# Mutating a nanobody against a rhodanese domain protein

The target is a rhodanese domain-containing protein from an Alphaproteobacteria bacterium: MKFIKPKDLTEKSFILDVREEDEHKEESLEYNHILKPLKTLEPEIFIKEHKLSGDETINIICSSGGRASEAAQMFEKHGYDNVAVVIGGMIEADYEGVPIVRN

Its site spans helices, strands and loops, mixing nonpolar patches with serines, glycines and charged residues.

Our binder, a 120-residue nanobody, starts as: DVQLVESGGGLVQAGGSLGLSCAASGTLYNVLEMGWYRQAPGKQREMVATSIRPDVLDYADSAKGRFTISRDNAKNTVYLQMNSLKPEDTAVYYCNYLDEGENGEFVQYWGQGTQVTVSS

Predicted starting complex, target first:
């Protein structure tokens, strides 16, 4: 798996948020992203649903990086290796000034 | 080369406590994250706790309120205090460091693992 600093995310990044719905309701990235809690994530279905060909990097974010690392392993187990874990998750995204919606 | 070595595992009764430690040898440049993962037989390795910075901690739901991660940056050492242990916590526990290396690359290091067994 690869790693990316939050500040290197852009509005064009393909972003998967694996946090729970209640965490996402409190705050989320302004950039387009997909919410799919880790417990419900099925990589094969996700890849097919979003028509991912392997050329698209899936940038995976959670609160701090742990759940994102688990999700990245799940994708790699199913043959999708083009995944990047967002270092430090939403916590570091906020710290680095990545645009965040708060409720 | 960097090597991580866990210690502190063992056999403990349900409701008991264990303290794990992980020490690093070799050259580390800028350790961004230190964390603990575990793997029970037949299961995928899962995050238990991570420390992005000494004051920024994250826990799996199964660990919240029972486990405490801490780190000593001067010794490049991470700790996991495990209280109120349950048989479900039985697993091999691994430490993991994320280092920003000499050339700016991100490198993960894993320890060899330490067995924790919780008997009923």
């Amino acid at each position: 798996m690869k790693f990316i600093k939050p500040k290197d995310l852009t509005e064009k990044s393909f972003i998967l948020d694996v946090r729970e719905e209640d965490e996402h309701k409190e705050e989320s990235l302004e950039y387009n992203h997909i919410l799919k809690p880790l417990k419900t994530l099925e990589p094969e279905i996700f890849i097919k649903e979003h028509k991912l060909s392997g050329d698209e990097t899936i940038n995976i974010i959670c609160s701090s990086g742990g759940r994102a690392s688990e999700a990245a392993q799940m994708f790699e187990k199913h043959g999708y290796d083009n995944v990047a874990v967002v270092i430090g998750g939403m916590i570091e995204a906020d710290y680095e000034g990545v645009p965040i919606v708060r409720n | 080369d960097v090597q991580l070595v866990e210690s502190g595992g063992g056999l403990v009764q349900a409701g008991g406590s264990l303290g794990l430690s992980c020490a690093a040898s070799g050259t580390l440049y800028n350790v961004l994250e230190m964390g603990w993962y575990r793997q029970a037989p037949g299961k995928q390795r899962e995050m238990v706790a991570t420390s992005i910075r000494p004051d920024v901690l994250d826990y799996a739901d199964s660990a919240k309120g029972r486990f405490t991660i801490s780190r000593d940056n001067a010794k490049n050492t991470v700790y996991l205090q495990m209280n109120s242990l349950k048989p479900e916590d039985t697993a091999v526990y691994y430490c993991n460091y994320l280092d920003e290396g000499e050339n700016g690359e991100f490198v993960q290091y894993w320890g060899q693992g330490t067995q924790v067994t919780v008997s009923s």

Numbering runs sequentially along each chain, without an antibody scheme. Nothing here is measured: every structure and every effect on binding is a computed prediction. Each mutant is built on the baseline, the best binder so far.

1. Problem: In the binder's CDR3 loop, Leu98 rests against target Phe3 and Ile87. Is p.Leu98Ile predicted to bind worse than the baseline? Solution: Yes, worse. Ile98 keeps Phe3 but misses Ile87, and binder Glu33 and Ile52 also lose contacts. Looser packing is a plausible cause.

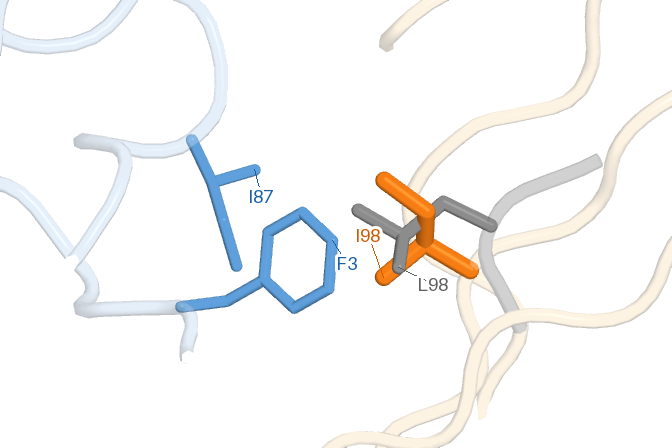
Here p.Leu98Ile appears beside target Phe3 and Ile87, with the old side chain gray, the new one orange and target residues blue. These views use one predicted model apiece and draw its polar contacts as dashes; the text goes by what most predictions agree on, which may be fewer bonds.

2. Problem: Binder Val56, in CDR2, touches target Ile91, and Gln108, in CDR3, touches target Phe3. Is p.Val56Glu/p.Gln108Tyr a predicted improvement? Solution: No, a large step backward. The mutant cannot be placed reliably, so contacts offer no explanation.

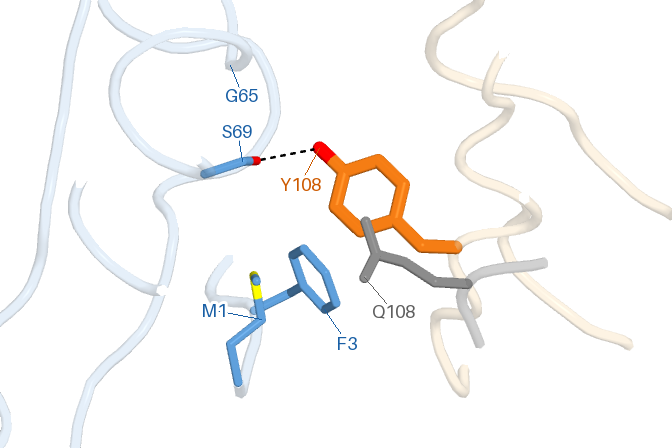
The p.Gln108Tyr mutation is shown with target Met1, Phe3, Gly65 and Ser69.

3. Problem: Binder Glu33, in CDR1, hydrogen-bonds to the backbone of target Gly88. Should we expect p.Glu33Leu to make a better binder? Solution: Yes, it is predicted to bind better and becomes the baseline. Leu33 trades that bond for packing against target Ile87, whose nonpolar surface probably suits an uncharged neighbour better than an acid.

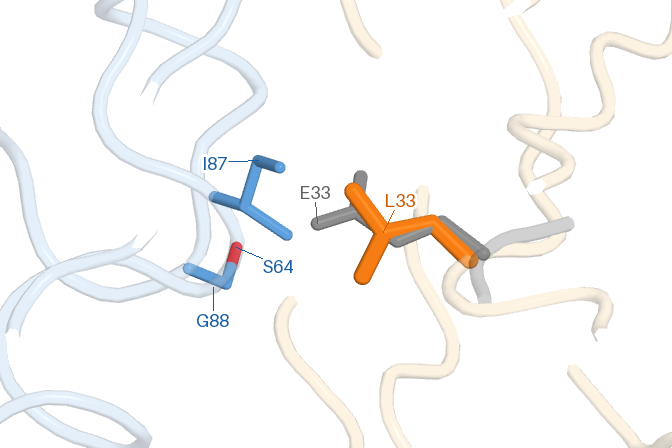
Target Ser64, Ile87 and Gly88 are drawn around p.Glu33Leu.

4. Problem: In the binder's CDR3, Leu98 and Phe106 both meet target Phe3 and Ile87, and Phe106 also reaches target Lys5. What should p.Leu98Ile/p.Phe106Thr do to predicted binding? Solution: Probably weaken it. Ile98 keeps only Phe3, while Thr106 swaps the ring's packing for a hydrogen bond to the Phe3 backbone. Contacts shift elsewhere too, but uncovering Ile87 may be the cost.

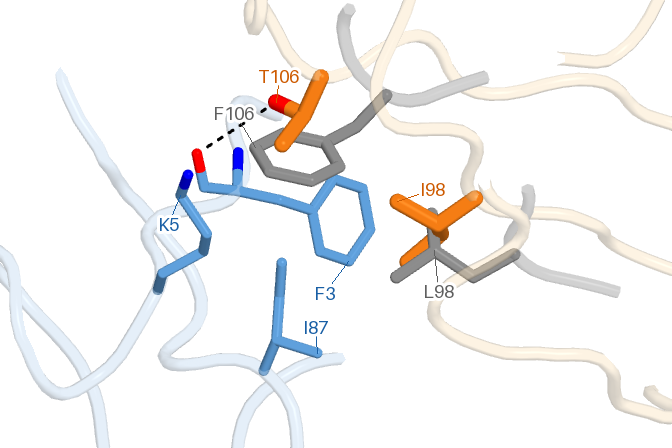
Both mutations of p.Leu98Ile/p.Phe106Thr appear with target Phe3, Lys5 and Ile87.

5. Problem: Take the same binder pair, together covering target Phe3, Lys5 and Ile87. Is p.Leu98Ile/p.Phe106Tyr predicted to bind worse? Solution: Yes, far worse. Tyr106 preserves the ring's contacts, but Ile98 misses Ile87 and binder Ile52 leaves target Ile91. These losses hardly explain so large a drop.

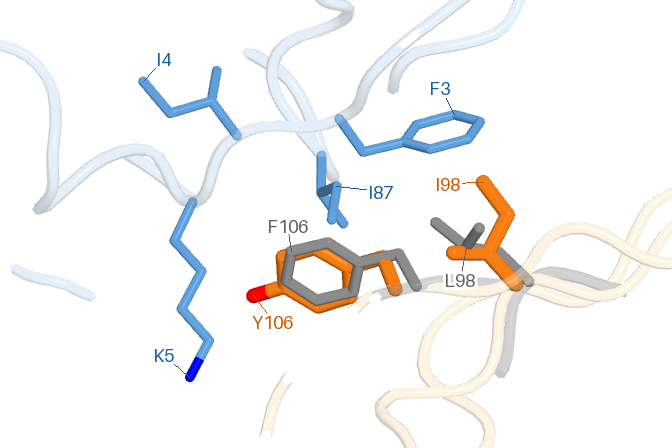
This view shows p.Leu98Ile/p.Phe106Tyr with target Phe3, Ile4, Lys5 and Ile87.

6. Problem: Binder Leu32, in CDR1, leans on target Ile87, while Asp58, in CDR2, hydrogen-bonds to target Ser64. Is p.Leu32Ala/p.Asp58Ser expected to improve on the baseline? Solution: No, it is a long step backward. No dependable complex emerges. Shortening both side chains may remove nonpolar and polar support at once.

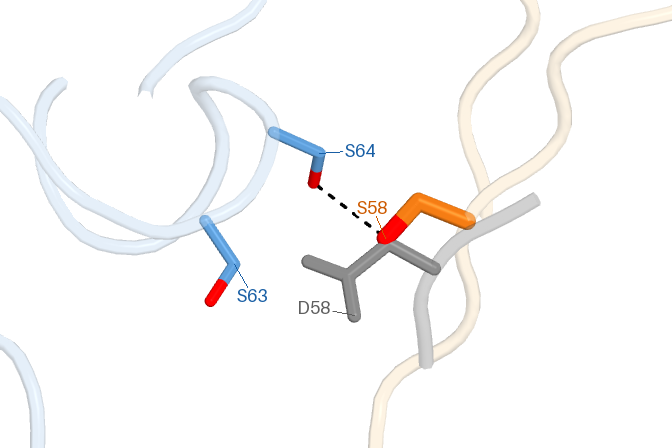
The p.Asp58Ser mutation sits beside target Ser63 and Ser64.

7. Problem: Binder Thr50, in CDR2, grazes target Ser64 and Gly66, and Glu100, in CDR3, forms a salt bridge with target Lys5. Is p.Thr50Glu/p.Glu100Asp a better binder? Solution: No, it is modelled as a poorer one. Glu50 hydrogen-bonds to Ser64 and Asp100 keeps the bridge, so the contacts leave the decline unexplained.

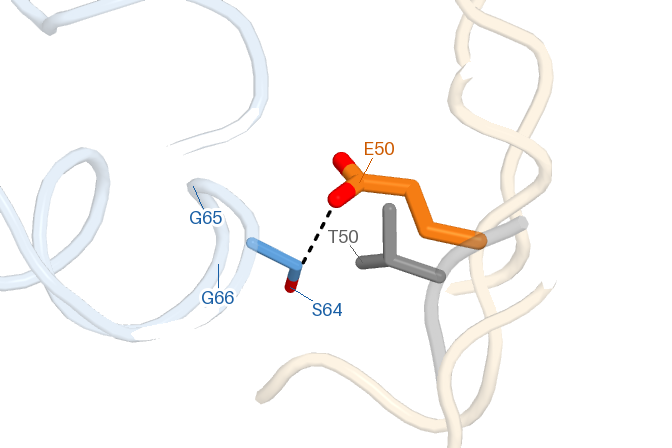
Target Ser64, Gly65 and Gly66 accompany p.Thr50Glu.

8. Problem: Binder Leu32 contacts target Ile87, and Glu100 pairs with target Lys5. What would you expect from p.Leu32Pro/p.Glu100Arg? Solution: Much weaker predicted binding, with no trustworthy placement. Arginine could repel Lys5 and proline could distort CDR1, but we cannot separate their effects.

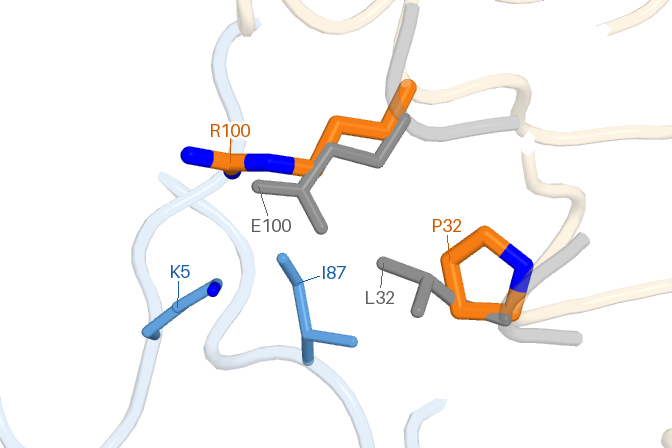
Here p.Leu32Pro/p.Glu100Arg is drawn with target Lys5 and Ile87.

9. Problem: Binder Thr50 skims target Ser64 and Gly66, while Leu98 lies against target Phe3 and Ile87. Is p.Thr50Gly/p.Leu98Arg computed to bind worse? Solution: Yes, much worse. Its position on the target is uncertain. A charge in that nonpolar patch may be costly, as may glycine's flexibility.

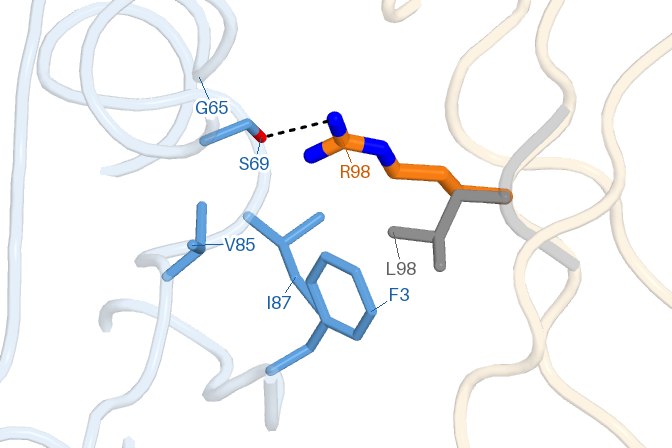
The p.Leu98Arg mutation appears among target Phe3, Gly65, Ser69, Val85 and Ile87.

10. Problem: Binder Thr50 brushes target Ser64 and Gly66, and Phe106 spans target Phe3, Lys5 and Ile87. Is p.Thr50Ser/p.Phe106Met a predicted improvement? Solution: No, a step backward. Ser50 makes no lasting contact, Met106 retains only Lys5, and binder Gln44 and Met47 lose their hydrogen bonds to target Glu70. A flexible chain may replace a broad ring poorly.

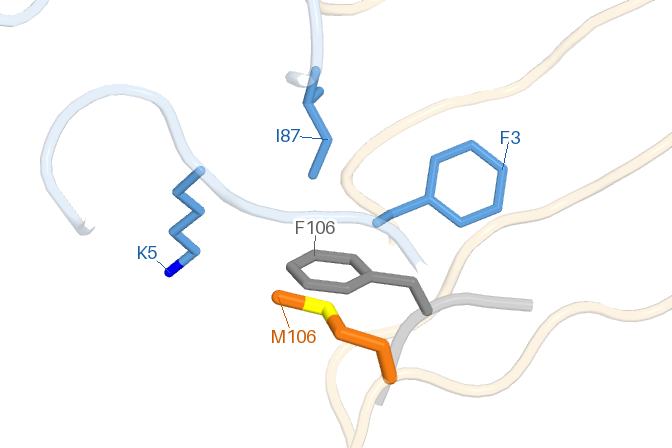
Target Phe3, Lys5 and Ile87 are shown with p.Phe106Met.

11. Problem: Binder Leu33 touches target Ile87, and Asp58 hydrogen-bonds to target Ser64. Is p.Leu33Asp/p.Asp58Gly the better binder? Solution: No, it is predicted to be poorer. Neither new residue engages steadily, and binder Leu32 also leaves Ile87. Both an acid near that patch and the missing hydrogen bond could contribute.

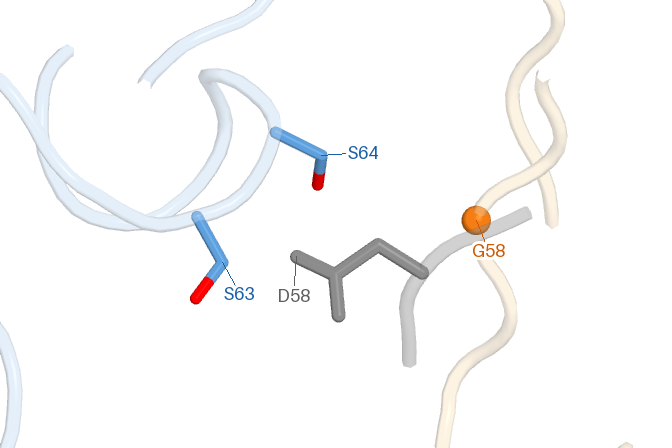
This view shows p.Asp58Gly with target Ser63 and Ser64.

12. Problem: Binder Ile52, in CDR2, nestles against target Ser64, Gly88, Ile91 and Glu92, while Phe106 covers target Phe3, Lys5 and Ile87. What should p.Ile52Met/p.Phe106Tyr do to modelled binding? Solution: Probably weaken it greatly. Tyr106 holds the same partners, but Met52 exchanges Ser64 and Ile91 for Ile87. The longer side chain may fit this spot badly.

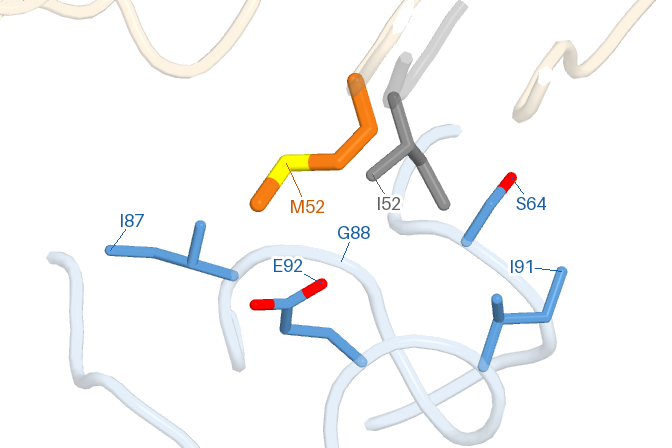
The p.Ile52Met mutation is drawn among target Ser64, Ile87, Gly88, Ile91 and Glu92.

13. Problem: Binder Val56 meets target Ile91, and Phe106 lies across target Phe3, Lys5 and Ile87. Is p.Val56Ala/p.Phe106Tyr predicted to bind worse? Solution: No, better, and both mutations enter the baseline. Ala56 only grazes Ile91, Tyr106 keeps the ring's contacts, and binder Arg53 gains packing against target Tyr95. That gain also occurs in poorer mutants, so the contacts do not settle the cause.

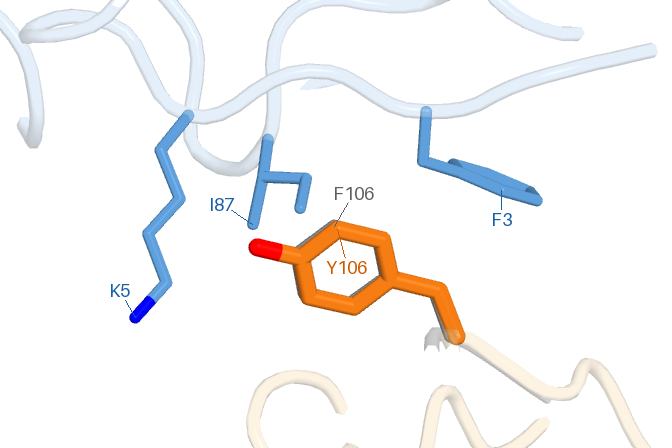
Target Phe3, Lys5 and Ile87 appear around p.Phe106Tyr.

14. Problem: Binder Leu57, in CDR2, scarcely reaches target Ile91. Is p.Leu57Phe an expected improvement? Solution: No, it is roughly equal, and the baseline stays. Phe57 is just as marginal, which suggests this side chain contributes little.

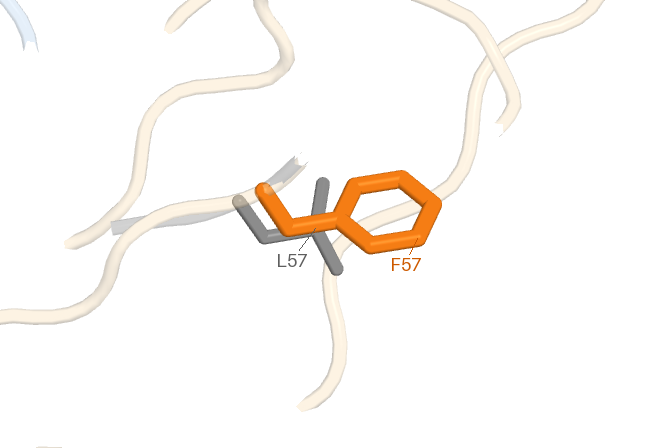
The p.Leu57Phe mutation is shown with no target residue near enough to draw.

15. Problem: Binder Ile52 now contacts target Ser64, Gly88 and Ile91, and Leu98 contacts target Phe3 and Ile87. Is p.Ile52Pro/p.Leu98Ile a better binder? Solution: Yes, it is predicted to be, and it becomes the baseline. Pro52 meets target Ser64, Gly88 and Glu92, and Ile98 this time keeps Ile87 alongside Phe3. Binder Thr50 gains a hydrogen bond to Ser64 and binder Leu32 reaches target Lys5, although binder Leu33 eases off Ile87. Proline may seat the nanobody so that isoleucine fits, but neither mutation is tested alone on this background.

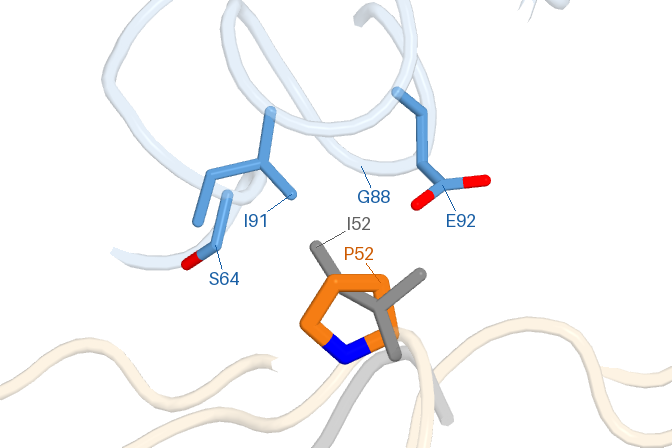
Here p.Ile52Pro appears with target Ser64, Gly88, Ile91 and Glu92.

16. Problem: Binder Leu33 now only brushes target Ser64, Gly65 and Ile87, as Ala56 does target Ile91. What would you expect from p.Leu33Ile/p.Ala56Gly? Solution: Far weaker predicted binding. Ile33 presses against Ile87 and binder Asp58 gains a salt bridge to target Arg67, yet binder Leu32, Tyr37 and Pro52 each lose contact with part of the site. Altered branching or a looser CDR2 may shift the fit.

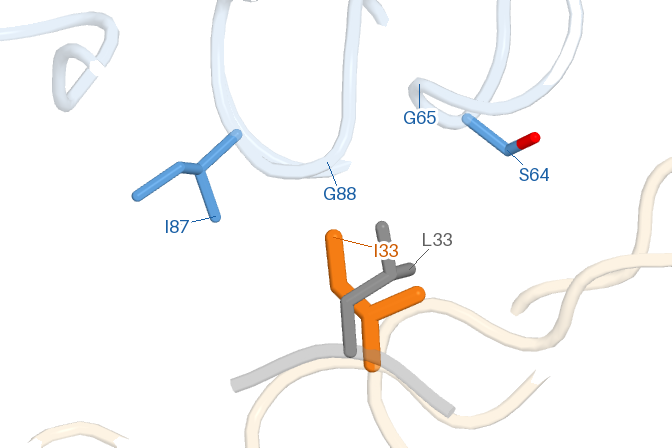
Target Ser64, Gly65, Ile87 and Gly88 are drawn with p.Leu33Ile.

17. Problem: Binder Asp58 rests against target Ser64 and hydrogen-bonds to it. Is p.Asp58Ala predicted to bind worse? Solution: Yes, far worse. Ala58 hardly reaches Ser64, and salt bridges vanish between binder Asp61 and target Lys39 and between binder Glu100 and target Lys5. The aspartate's hydrogen bond probably helps align the wider interface.

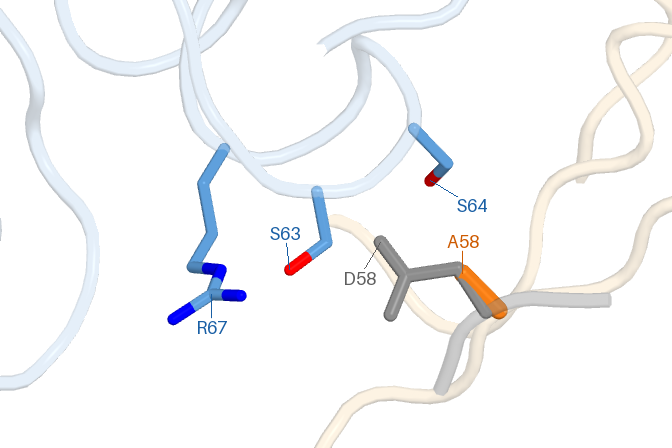
The p.Asp58Ala mutation appears beside target Ser63, Ser64 and Arg67.

18. Problem: Binder Arg53, in CDR2, forms a salt bridge with target Glu92 and leans on target Tyr95, while Tyr106 covers target Phe3, Lys5 and Ile87. Is p.Arg53Ile/p.Tyr106Leu a predicted improvement? Solution: No, a large step backward. Ile53 touches target Ile91 instead, and Leu106 exchanges Ile87 for target Ile4. Losing the charge pair, the ring or both is the likely reason.

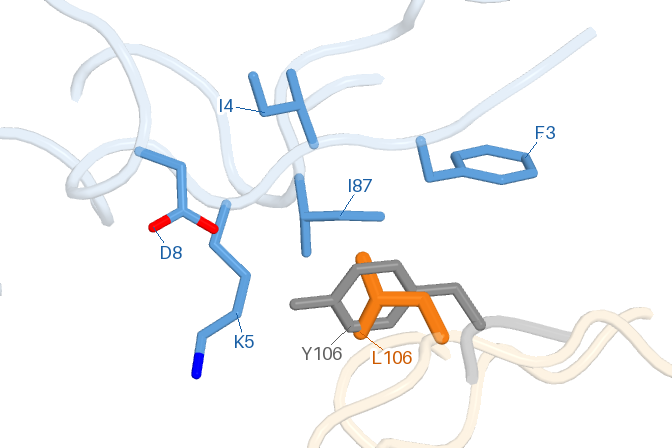
This view shows p.Tyr106Leu with target Phe3, Ile4, Lys5, Asp8 and Ile87.

The best design is mutant 15, which carries p.Glu33Leu/p.Ile52Pro/p.Val56Ala/p.Leu98Ile/p.Phe106Tyr. Its interface is modelled with confidence, and it is predicted to bind far better than the start.

Its sequence is: DVQLVESGGGLVQAGGSLGLSCAASGTLYNVLLMGWYRQAPGKQREMVATSPRPDALDYADSAKGRFTISRDNAKNTVYLQMNSLKPEDTAVYYCNYIDEGENGEYVQYWGQGTQVTVSS

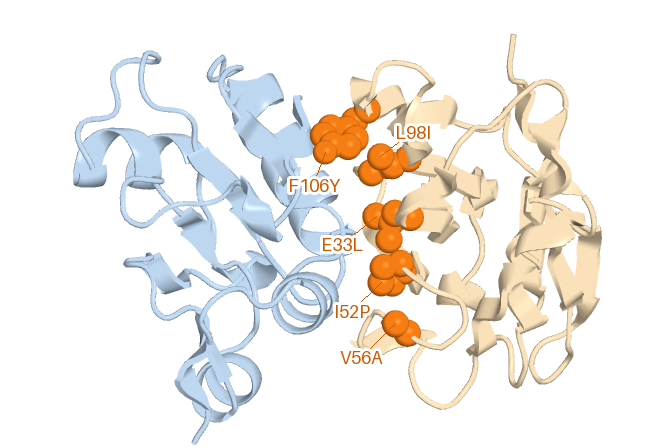
The whole final complex shows the target in pale blue, the binder in pale orange and side chains changed from the start as orange spheres.

What, then, does this target want? Over target Phe3 and Ile87, the predictions favor nonpolar cover from the binder: Leu32 with Leu33 nearby, an aromatic ring at 106, and an aliphatic side chain at 98 that spans the patch. Isoleucine manages that only in the design with Pro52.

At target Ser64 they favor hydrogen bonding, above all from binder Asp58, with Thr50 and a compact Pro52 alongside. The preferred design also pairs binder Arg53, Asp61 and Glu100 with target Glu92, Lys39 and Lys5 respectively, while its framework residues Tyr37, Gln44 and Met47 line the target's helical stretch from Gly66 to Lys77.

The predictions most clearly discourage shortening binder Asp58. From paired mutations, and so less certainly, they also discourage a charge at binder position 33, 56 or 98, methionine at 52, glycine at 56, a reversed charge at 100, and the loss of Leu32, Arg53 or the ring at 106.